Client: My target is a calcineurin-like phosphoesterase domain-containing protein from Desulfovibrionaceae: MPSSDTQDYLWIAVGDIHDETERFAQIPELGQADGIIVTGDLTVTGSVKQAELVMDSLRSHNSMILAQIGNMDRPEVDQWLSEKGWNLHTVTRELTPDTAIFGVGASTFTPFGTPSEFPESTFAAWLEGCWQKARTYPHSVLVSHNPPRDTACDVIPGDIHVGSTAVREFLEEAQPDICLCGHIHEARAVDRVGRTIVVNPGALAQGGYVLLRYNSGQLSAELKVLEED

My starting nanobody, numbered sequentially rather than by an antibody scheme, is: EVQLVESGGGLVQPGRSLTLSCAASGFSISRYSMGWYRQAPGKQRELVAAIKYIKTNYADSVKGRFTISRDNAKNSIYLQMNSLRPEDTALYYCAIGGTSEETIFYPAFIEYWGQGTQVTVSS

In silico complex, binder last:
């Protein structure tokens, strides 16, 4: 089958925004980007109104945007993202002609009890559902707000791993090219699960972002950090 | 430099109330999980209450009696302790976690422990 995609693409991925979008404008690569990917946590328990403010700020830089909820976003934000046609949560979309992108937002349970939390079995079902379509593409990107367990992307100081076992097991079995994640701000890192590159940029306000590139038929993800304010 | 200054401890009779305060300096607490730990004589240090944004978590032994709160303008957290019991006698420490929800629940994450404020509940 001949490749139909001879064009290079750049997406900028951010997450754990928590109502704070100000540093996005500082990203030097903005003018080169074909779109924006948001991994989750647009708000701090905010309504659709607050989510709209966040999305308007990001979209002022590029109207091509894909997003999903994190655990701090209320369920009505998830519904709203779907109504706008932007939602990644439990949806498989075409990112390039040769690349599927799909997502799982929210998180597993936390001790604080945030608005959008679900058991591991729910994540497993969501991932399996998305994979049926995504596996038909030569390349794939998973956007998972909850990081895979036992990586550099889910560890907090003291060598404590808090990521999702369902996401971990999915990566081990399905081996998408890239997993973009978040949730654990202290675990800003790049790691691998098999061939899958896993990237957690941490919180946008702390300056982390990802350059997701499709060049000459190959996906790559590069973790970048803005200078401290 | 990060500094946490606890105050408000003392000797009180069972059934009475106290309010503990923790003033933070060197950073803004608004993005961080924070909490109160306590250590009774001969026991391990335990988390009593935690707060991040508007969300809270309490140890079972204090639910319904203790309330944690935060005032971002004063860069402070508080612990309102009602219906105090002799078993609440402990040295109470303010702690700062990270910006992630899980971090305050792991003592190994906590770099700074102040000298604490003593609460003694005795008739």
């Amino acid at each position: 089958m001949p490749s139909s995609d001879t064009q290079d693409y750049l997406w900028i991925a951010v997450g754990d925004i928590h109502d704070e979008t100000e540093r996005f404008a500082q990203i030097p690569e903005l003018g080169q980007a074909d779109g924006i990917i948001v991994t989750g946590d647009l708000t701090v328990t905010g309504s659709v109104k607050q989510a709209e403010l966040v999305m308007d700020s990001l979209r002022s830089h590029n109207s091509m945007i894909l997003a999903q909820i994190g655990n701090m976003d209320r369920p009505e934000v998830d519904q709203w993202l779907s109504e706008k046609g932007w939602n990644l949560h439990t949806v498989t979309r075409e990112l390039t002609p040769d690349t599927a992108i799909f997502g799982v937002g929210a998180s597993t349970f936390t001790p604080f009890g945030t608005p959008s939390e679900f058991p591991e079995s729910t994540f497993a079902a969501w991932l399996e559902g998305c994979w049926q379509k995504a596996r038909t593409y030569p390349h794939s990107v998973l956007v998972s707000h909850n990081p895979p367990r036992d990586t550099a992307c889910d560890v907090i100081p003291g060598d404590i791993h808090v990521g999702s076992t369902a996401v971990r097991e999915f990566l081990e079995e399905a081996q998408p090219d890239i997993c973009l994640c978040g949730h654990i701000h202290e675990a800003r890192a790049v790691d691998r699960v098999g061939r899958t590159i896993v990237v957690n940029p941490g919180a946008l306000a702390q300056g982390g972002y990802v350059l997701l590139r499709y060049n000459s038929g190959q996906l790559s993800a590069e973790l970048k950090v803005l200078e401290e304010d | 430099e990060v500094q946490l200054v606890e105050s408000g401890g003392g000797l009180v009779q069972p059934g009475r109330s106290l309010t503990l305060s923790c003033a933070a300096s060197g950073f803004s607490i608004s993005r961080y999980s924070m909490g109160w730990y306590r250590q009774a004589p001969g026991k391990q240090r335990e988390l009593v209450a935690a707060i991040k944004y508007i969300k809270t978590n309490y140890a079972d032994s204090v639910k319904g009696r203790f309330t944690i709160s935060r005032d971002n303008a004063k860069n402070s957290i508080y612990l309102q302790m009602n219906s105090l019991r002799p078993e609440d006698t402990a040295l109470y420490y303010c702690a700062i976690g990270g910006t992630s929800e899980e971090t305050i629940f792991y003592p190994a994450f906590i770099e700074y422990w102040g000298q604490g404020t003593q609460v003694t509940v005795s008739s």

What is the site like?

Consultant: It is mostly loops. The target offers hydrophobic surfaces around F112 and I156, and polar groups including D41, N71, H183, H185 and E186. All structures and binding effects here are computed, not measured.

Client: Would the E101A candidate, in CDR3, bind less well than the start?

Consultant: Yes, it is predicted to bind less well. The glutamate hydrogen-bonds to target N71 and rests against F112, though near the like-charged D41. Alanine probably cannot reach those partners, but this candidate has no reliable pose to confirm that.

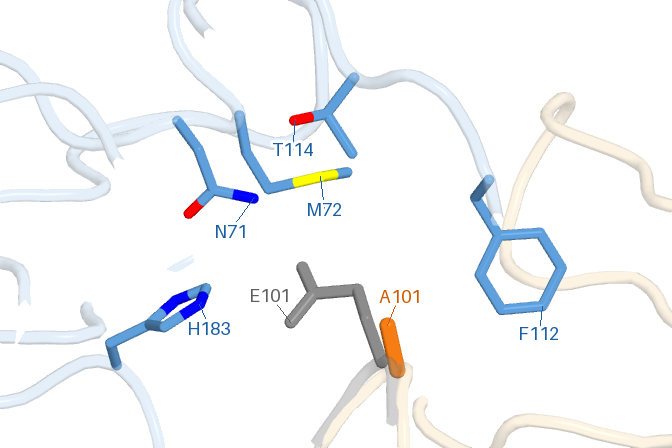
E101A near target N71 and F112, with the old side chain gray, the new one orange and target residues blue. Throughout, dashed lines are the polar contacts of just the one model drawn; the discussion ignores those that don't recur across predictions.

Client: Does S100G, next door, weaken or strengthen the association?

Consultant: It weakens the predicted association greatly. The serine hydrogen-bonds to target E186 and the backbone of H185, and its own backbone also bonds to E186. The new pose is uncertain, but losing the hydroxyl and loosening the loop are plausible costs.

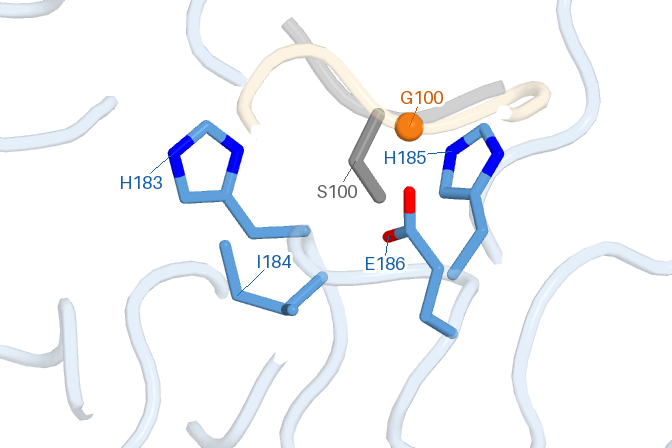
S100G beside target H185 and E186.

Client: What would you expect Y106I, further along CDR3, to do to binding?

Consultant: Probably weaken it severely. The tyrosine lies across target I156, I160 and V162. With no dependable pose for the replacement, I can only infer that isoleucine, though hydrophobic, cannot cover this patch as a broad ring does.

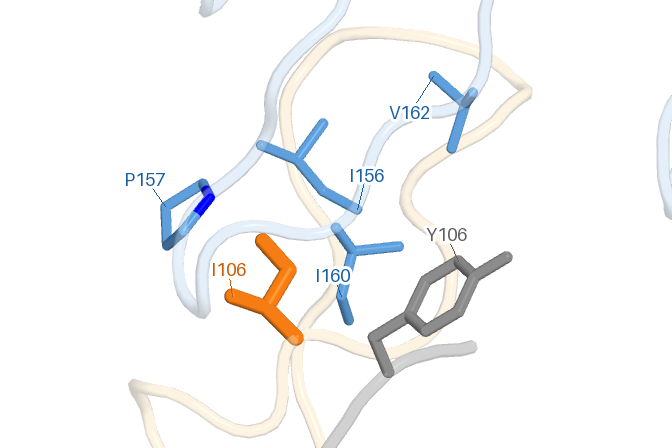
Y106I with target I156, I160 and V162.

Client: Is binding preserved with A50L in CDR2?

Consultant: No, predicted binding is much reduced. The alanine touches target F112, which several other binder side chains also surround. Leucine may overcrowd that cluster, although its placement is unresolved.

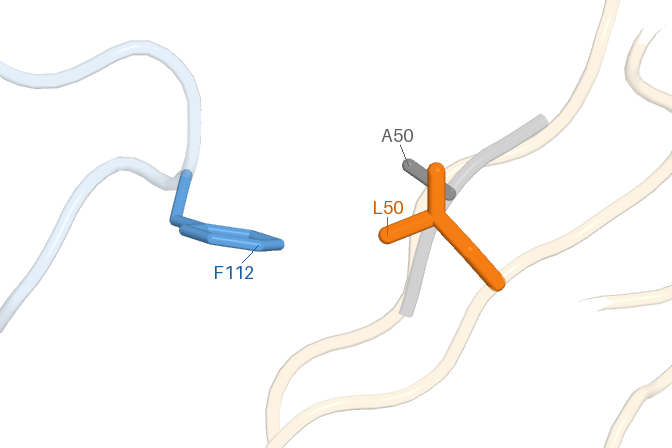
A50L next to target F112.

Client: If we swap in S100L, does the binder hold on any differently?

Consultant: Yes, it is expected to lose much of its hold. Leucine cannot make the serine's side-chain hydrogen bonds to target H185 and E186. No trustworthy pose emerges, but nonpolar bulk seems ill suited to this polar spot.

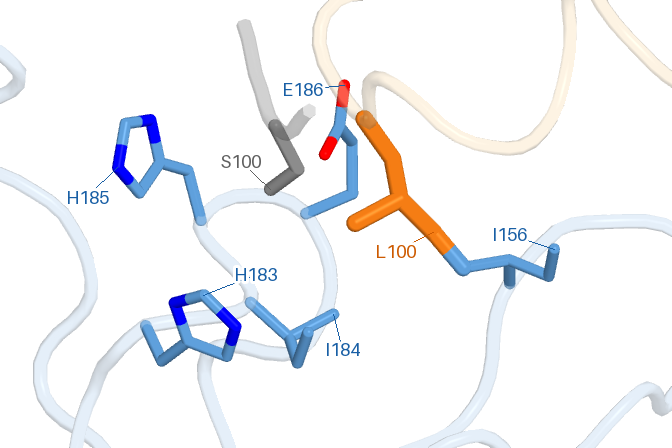
S100L with target H183, H185 and E186.

Client: Does S33E, in CDR1, lose or gain affinity?

Consultant: It loses a great deal of predicted affinity, so the start remains the best design so far. The serine has no consistent target contact and the glutamate candidate has no settled pose, so contacts do not explain this result.

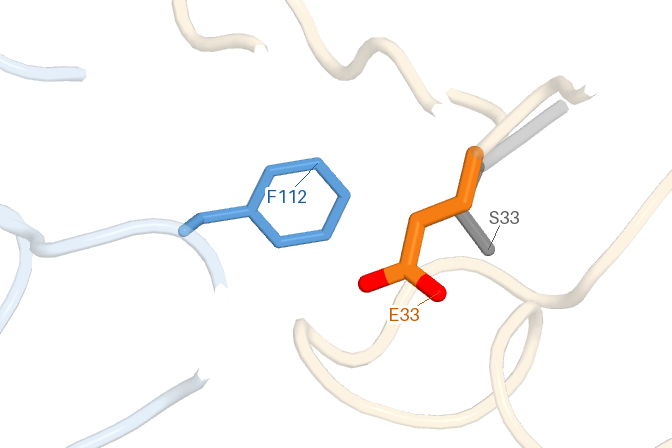
S33E near target F112.

Client: Would E102Y, in CDR3, bind less well than the best design so far?

Consultant: No, it is predicted to bind better, and we carry it forward. The glutamate touches target V162 and hydrogen-bonds to H183. Tyrosine keeps both interactions and adds packing against T110, P111, I156 and I184, suggesting that its ring fills a largely nonpolar space.

Other contacts shift too. Binder T103 gains a hydrogen bond to target E186, and binder E101 no longer sits close to target D41, while binder T99 and S100 each lose a hydrogen bond to target H185.

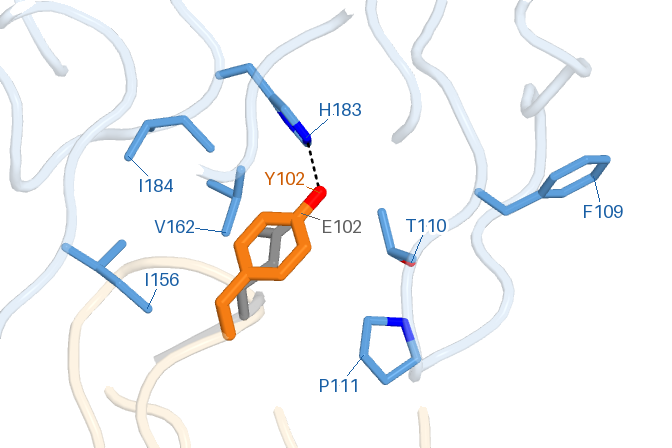
E102Y among target T110, P111, I156, V162, H183 and I184.

Client: On that background, does E101T weaken or strengthen the association?

Consultant: It weakens the modelled association sharply. The glutamate now meets target N71, T110 and F112, whereas threonine retains only F112. A short, branched side chain apparently lacks the reach.

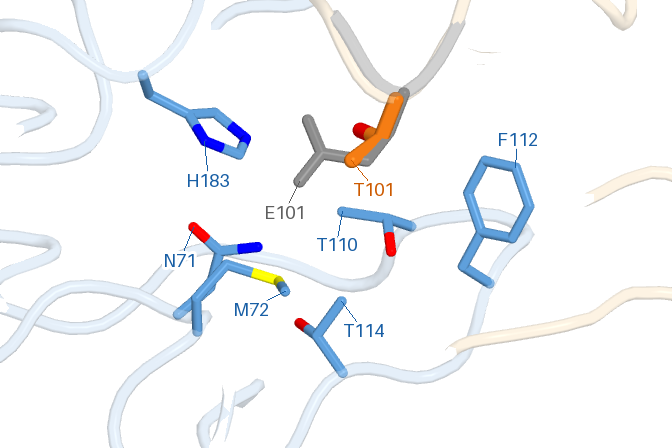
E101T with target N71, T110 and F112.

Client: What would you expect from T103K in CDR3?

Consultant: Probably far weaker binding. The threonine rests against target P157 and hydrogen-bonds to E186. Lysine could in principle pair with that glutamate, but no reliable pose supports this, and it may be too long to reproduce the bond.

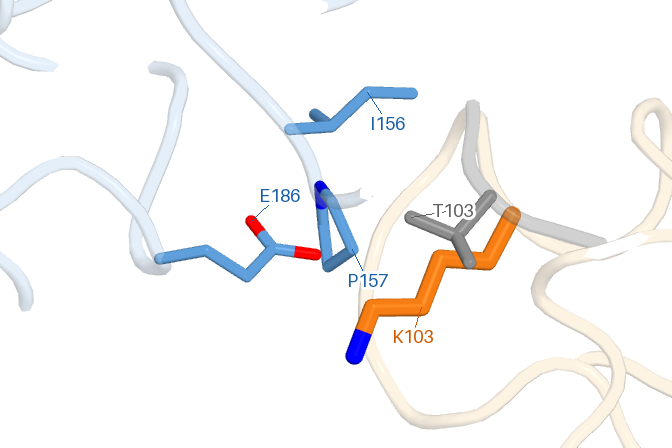
T103K near target P157 and E186.

Client: Is binding preserved with F109A, late in the binder's CDR3?

Consultant: Preserved and improved, by prediction, so it joins E102Y. The phenylalanine lies against target P157, G158 and I160, while alanine touches I156 and P157. Binder T99 regains its lost hydrogen bond to target H185, although binder Y102 loses target I156 and binder E101 is again near target D41. The smaller residue may let the loop settle better, but these mixed changes offer no clear explanation.

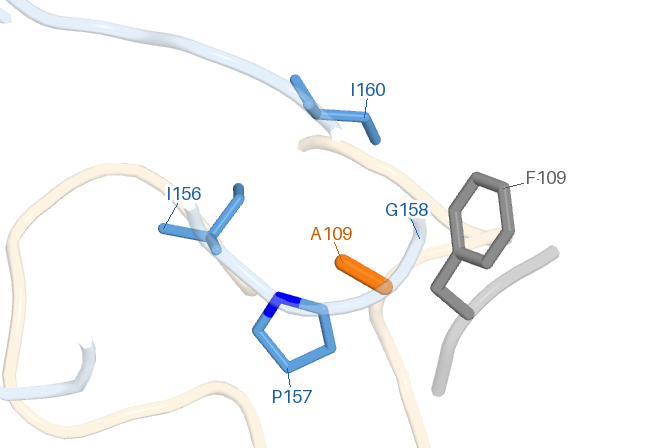
Binder F109A with target I156, P157, G158 and I160.

Client: If we swap in G98D, in the same loop, does the hold change?

Consultant: Yes, the computed hold weakens. Glycine only grazes target E186. Aspartate presses a like charge against it, and binder T99 and S100 lose their backbone hydrogen bonds to that residue. Repulsion and crowding are the likely causes.

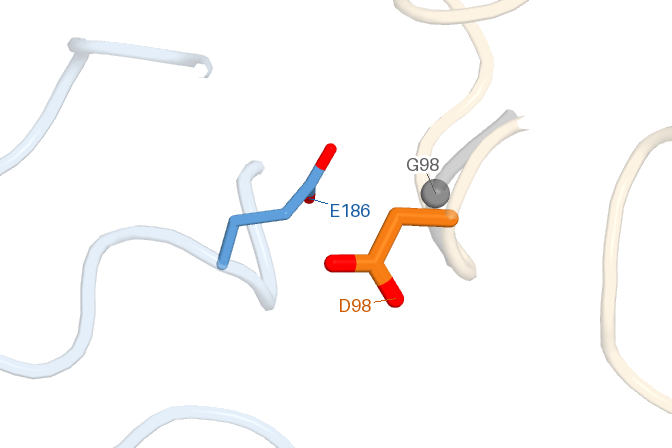
G98D beside target E186.

Client: With F109A in place, does T103K lose or gain affinity?

Consultant: It loses predicted affinity, so threonine stays. Lysine lies against target P157 but gives up the hydrogen bond to E186 and forms no salt bridge. An opposite charge seems of little use without suitable geometry.

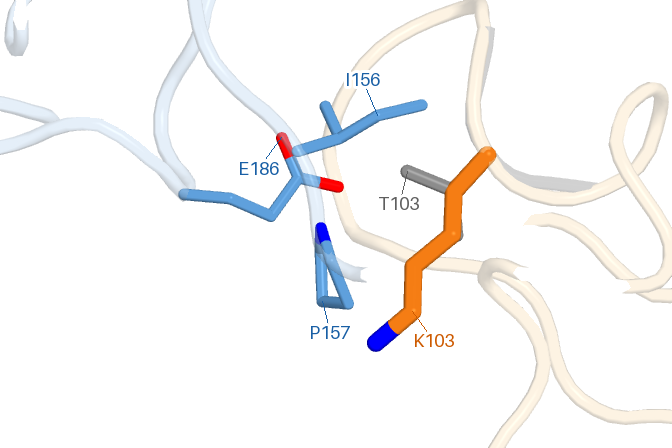
T103K with target I156, P157 and E186.

Client: Would K52Y, in CDR2, bind less well than the best design so far?

Consultant: No, it is expected to bind better, and we keep it. Lysine contacts target F112, while tyrosine reaches both F112 and M72. A ring probably suits these aromatic and sulfur-containing neighbours, outweighing the loss of a contact between binder S33 and target F112 and of a hydrogen bond between binder T99 and target H185.

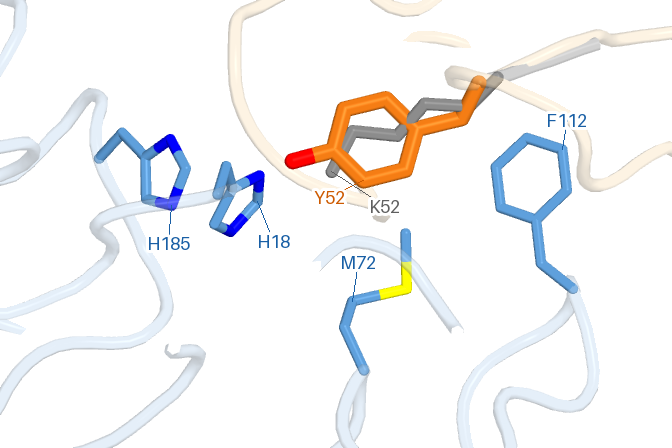
K52Y with target M72 and F112.

Client: Does E101M weaken or strengthen the association?

Consultant: Neither, as predicted binding is about the same, and glutamate stays. Methionine gives up the hydrogen bond to target N71 but removes the like charge near D41. It also keeps contact with T110 and F112 and adds T114 and H183. These effects may cancel. Alongside alanine and threonine, this suggests that length matters more than charge here.

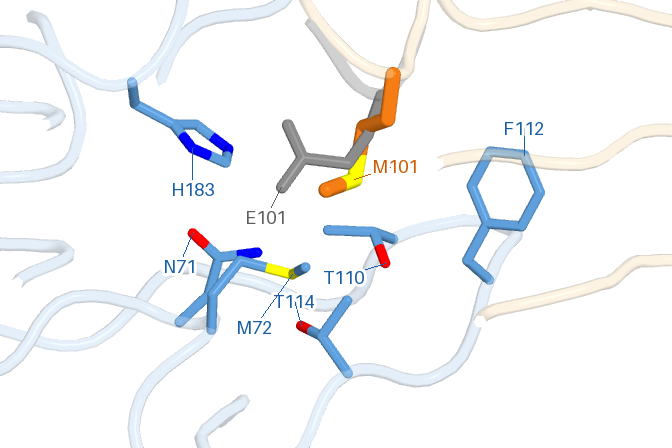
E101M among target N71, T110, F112, T114 and H183.

Client: What would you expect S100R to do to binding?

Consultant: Probably weaken it greatly. Arginine trades the serine's hydrogen bonds to target E186 for salt bridges with D16 and D41 and hydrogen bonds to H18, N71, H183 and H185. Meanwhile, binder Y53 loses its hydrogen bond to target H18, and binder T99 its backbone bond to target E186. I infer that the new contacts cannot repay those losses and the cost of stripping water from a charged group.

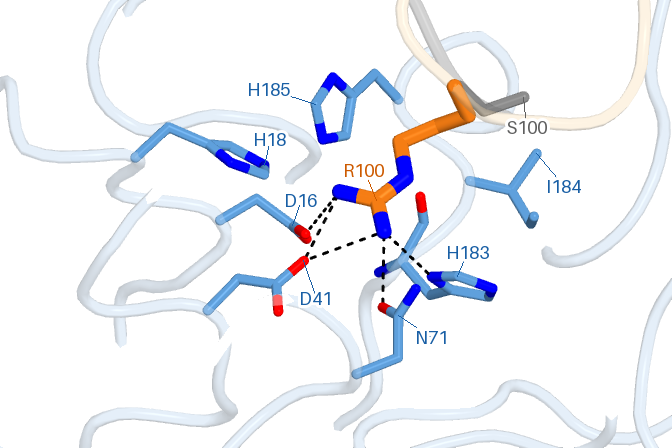
S100R among target D16, H18, D41, N71, H183 and H185.

Client: Is binding preserved in the Y102R candidate?

Consultant: No, predicted binding is reduced. Arginine still touches target T110 and V162 and hydrogen-bonds to H183, even adding a bond to the V162 backbone. However, it loses the tyrosine's packing against P111 and I184, which appears to matter more.

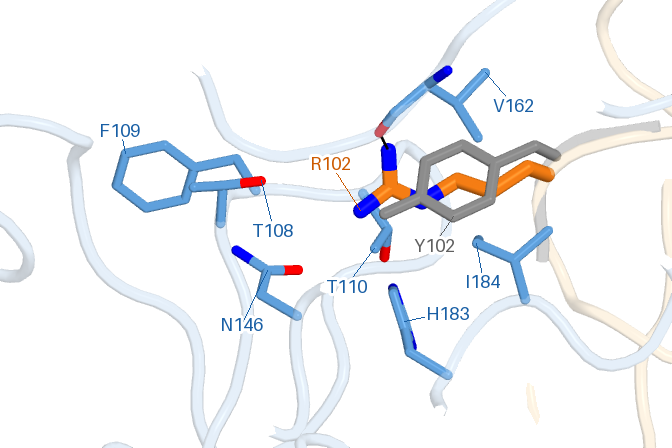
Y102R with target T110, V162, H183 and I184.

Client: Which candidate is best overall?

Consultant: K52Y/E102Y/F109A, which is predicted to bind far better than the start and has a confidently modelled interface: EVQLVESGGGLVQPGRSLTLSCAASGFSISRYSMGWYRQAPGKQRELVAAIYYIKTNYADSVKGRFTISRDNAKNSIYLQMNSLRPEDTALYYCAIGGTSEYTIFYPAAIEYWGQGTQVTVSS

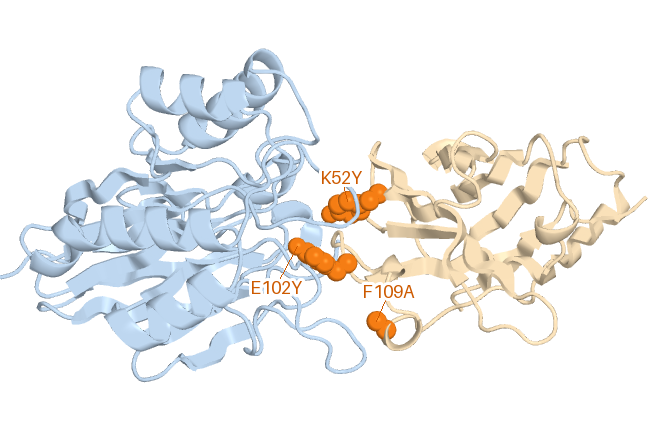
The whole complex, with the target pale blue, the binder pale orange and the K52Y/E102Y/F109A side chains as orange spheres.

Client: So what does this target want from a binder?

Consultant: The predictions favor aromatic rings on its nonpolar surfaces: binder Y52 against target M72 and F112, binder Y102 against target P111, V162 and I184, and binder Y106 across target I156, I160 and V162. Binder I104 and F105 also flank target F112, and binder R31 forms a salt bridge with target E20, though no replacement tests them.

At target E186, they favor the binder's small hydrogen-bonding S100 and T103, supported by the T99 backbone and with glycine at 98. Binder position 101 does best with a long side chain, glutamate or methionine, and positions 50 and 109 with alanine.

They argue against acidic replacements at binder positions 33 and 98, leucine at 50, short residues at 101, lysine at 103 and removing the rings at 102 or 106. They also favor leaving S100 alone, even when a replacement offers salt bridges.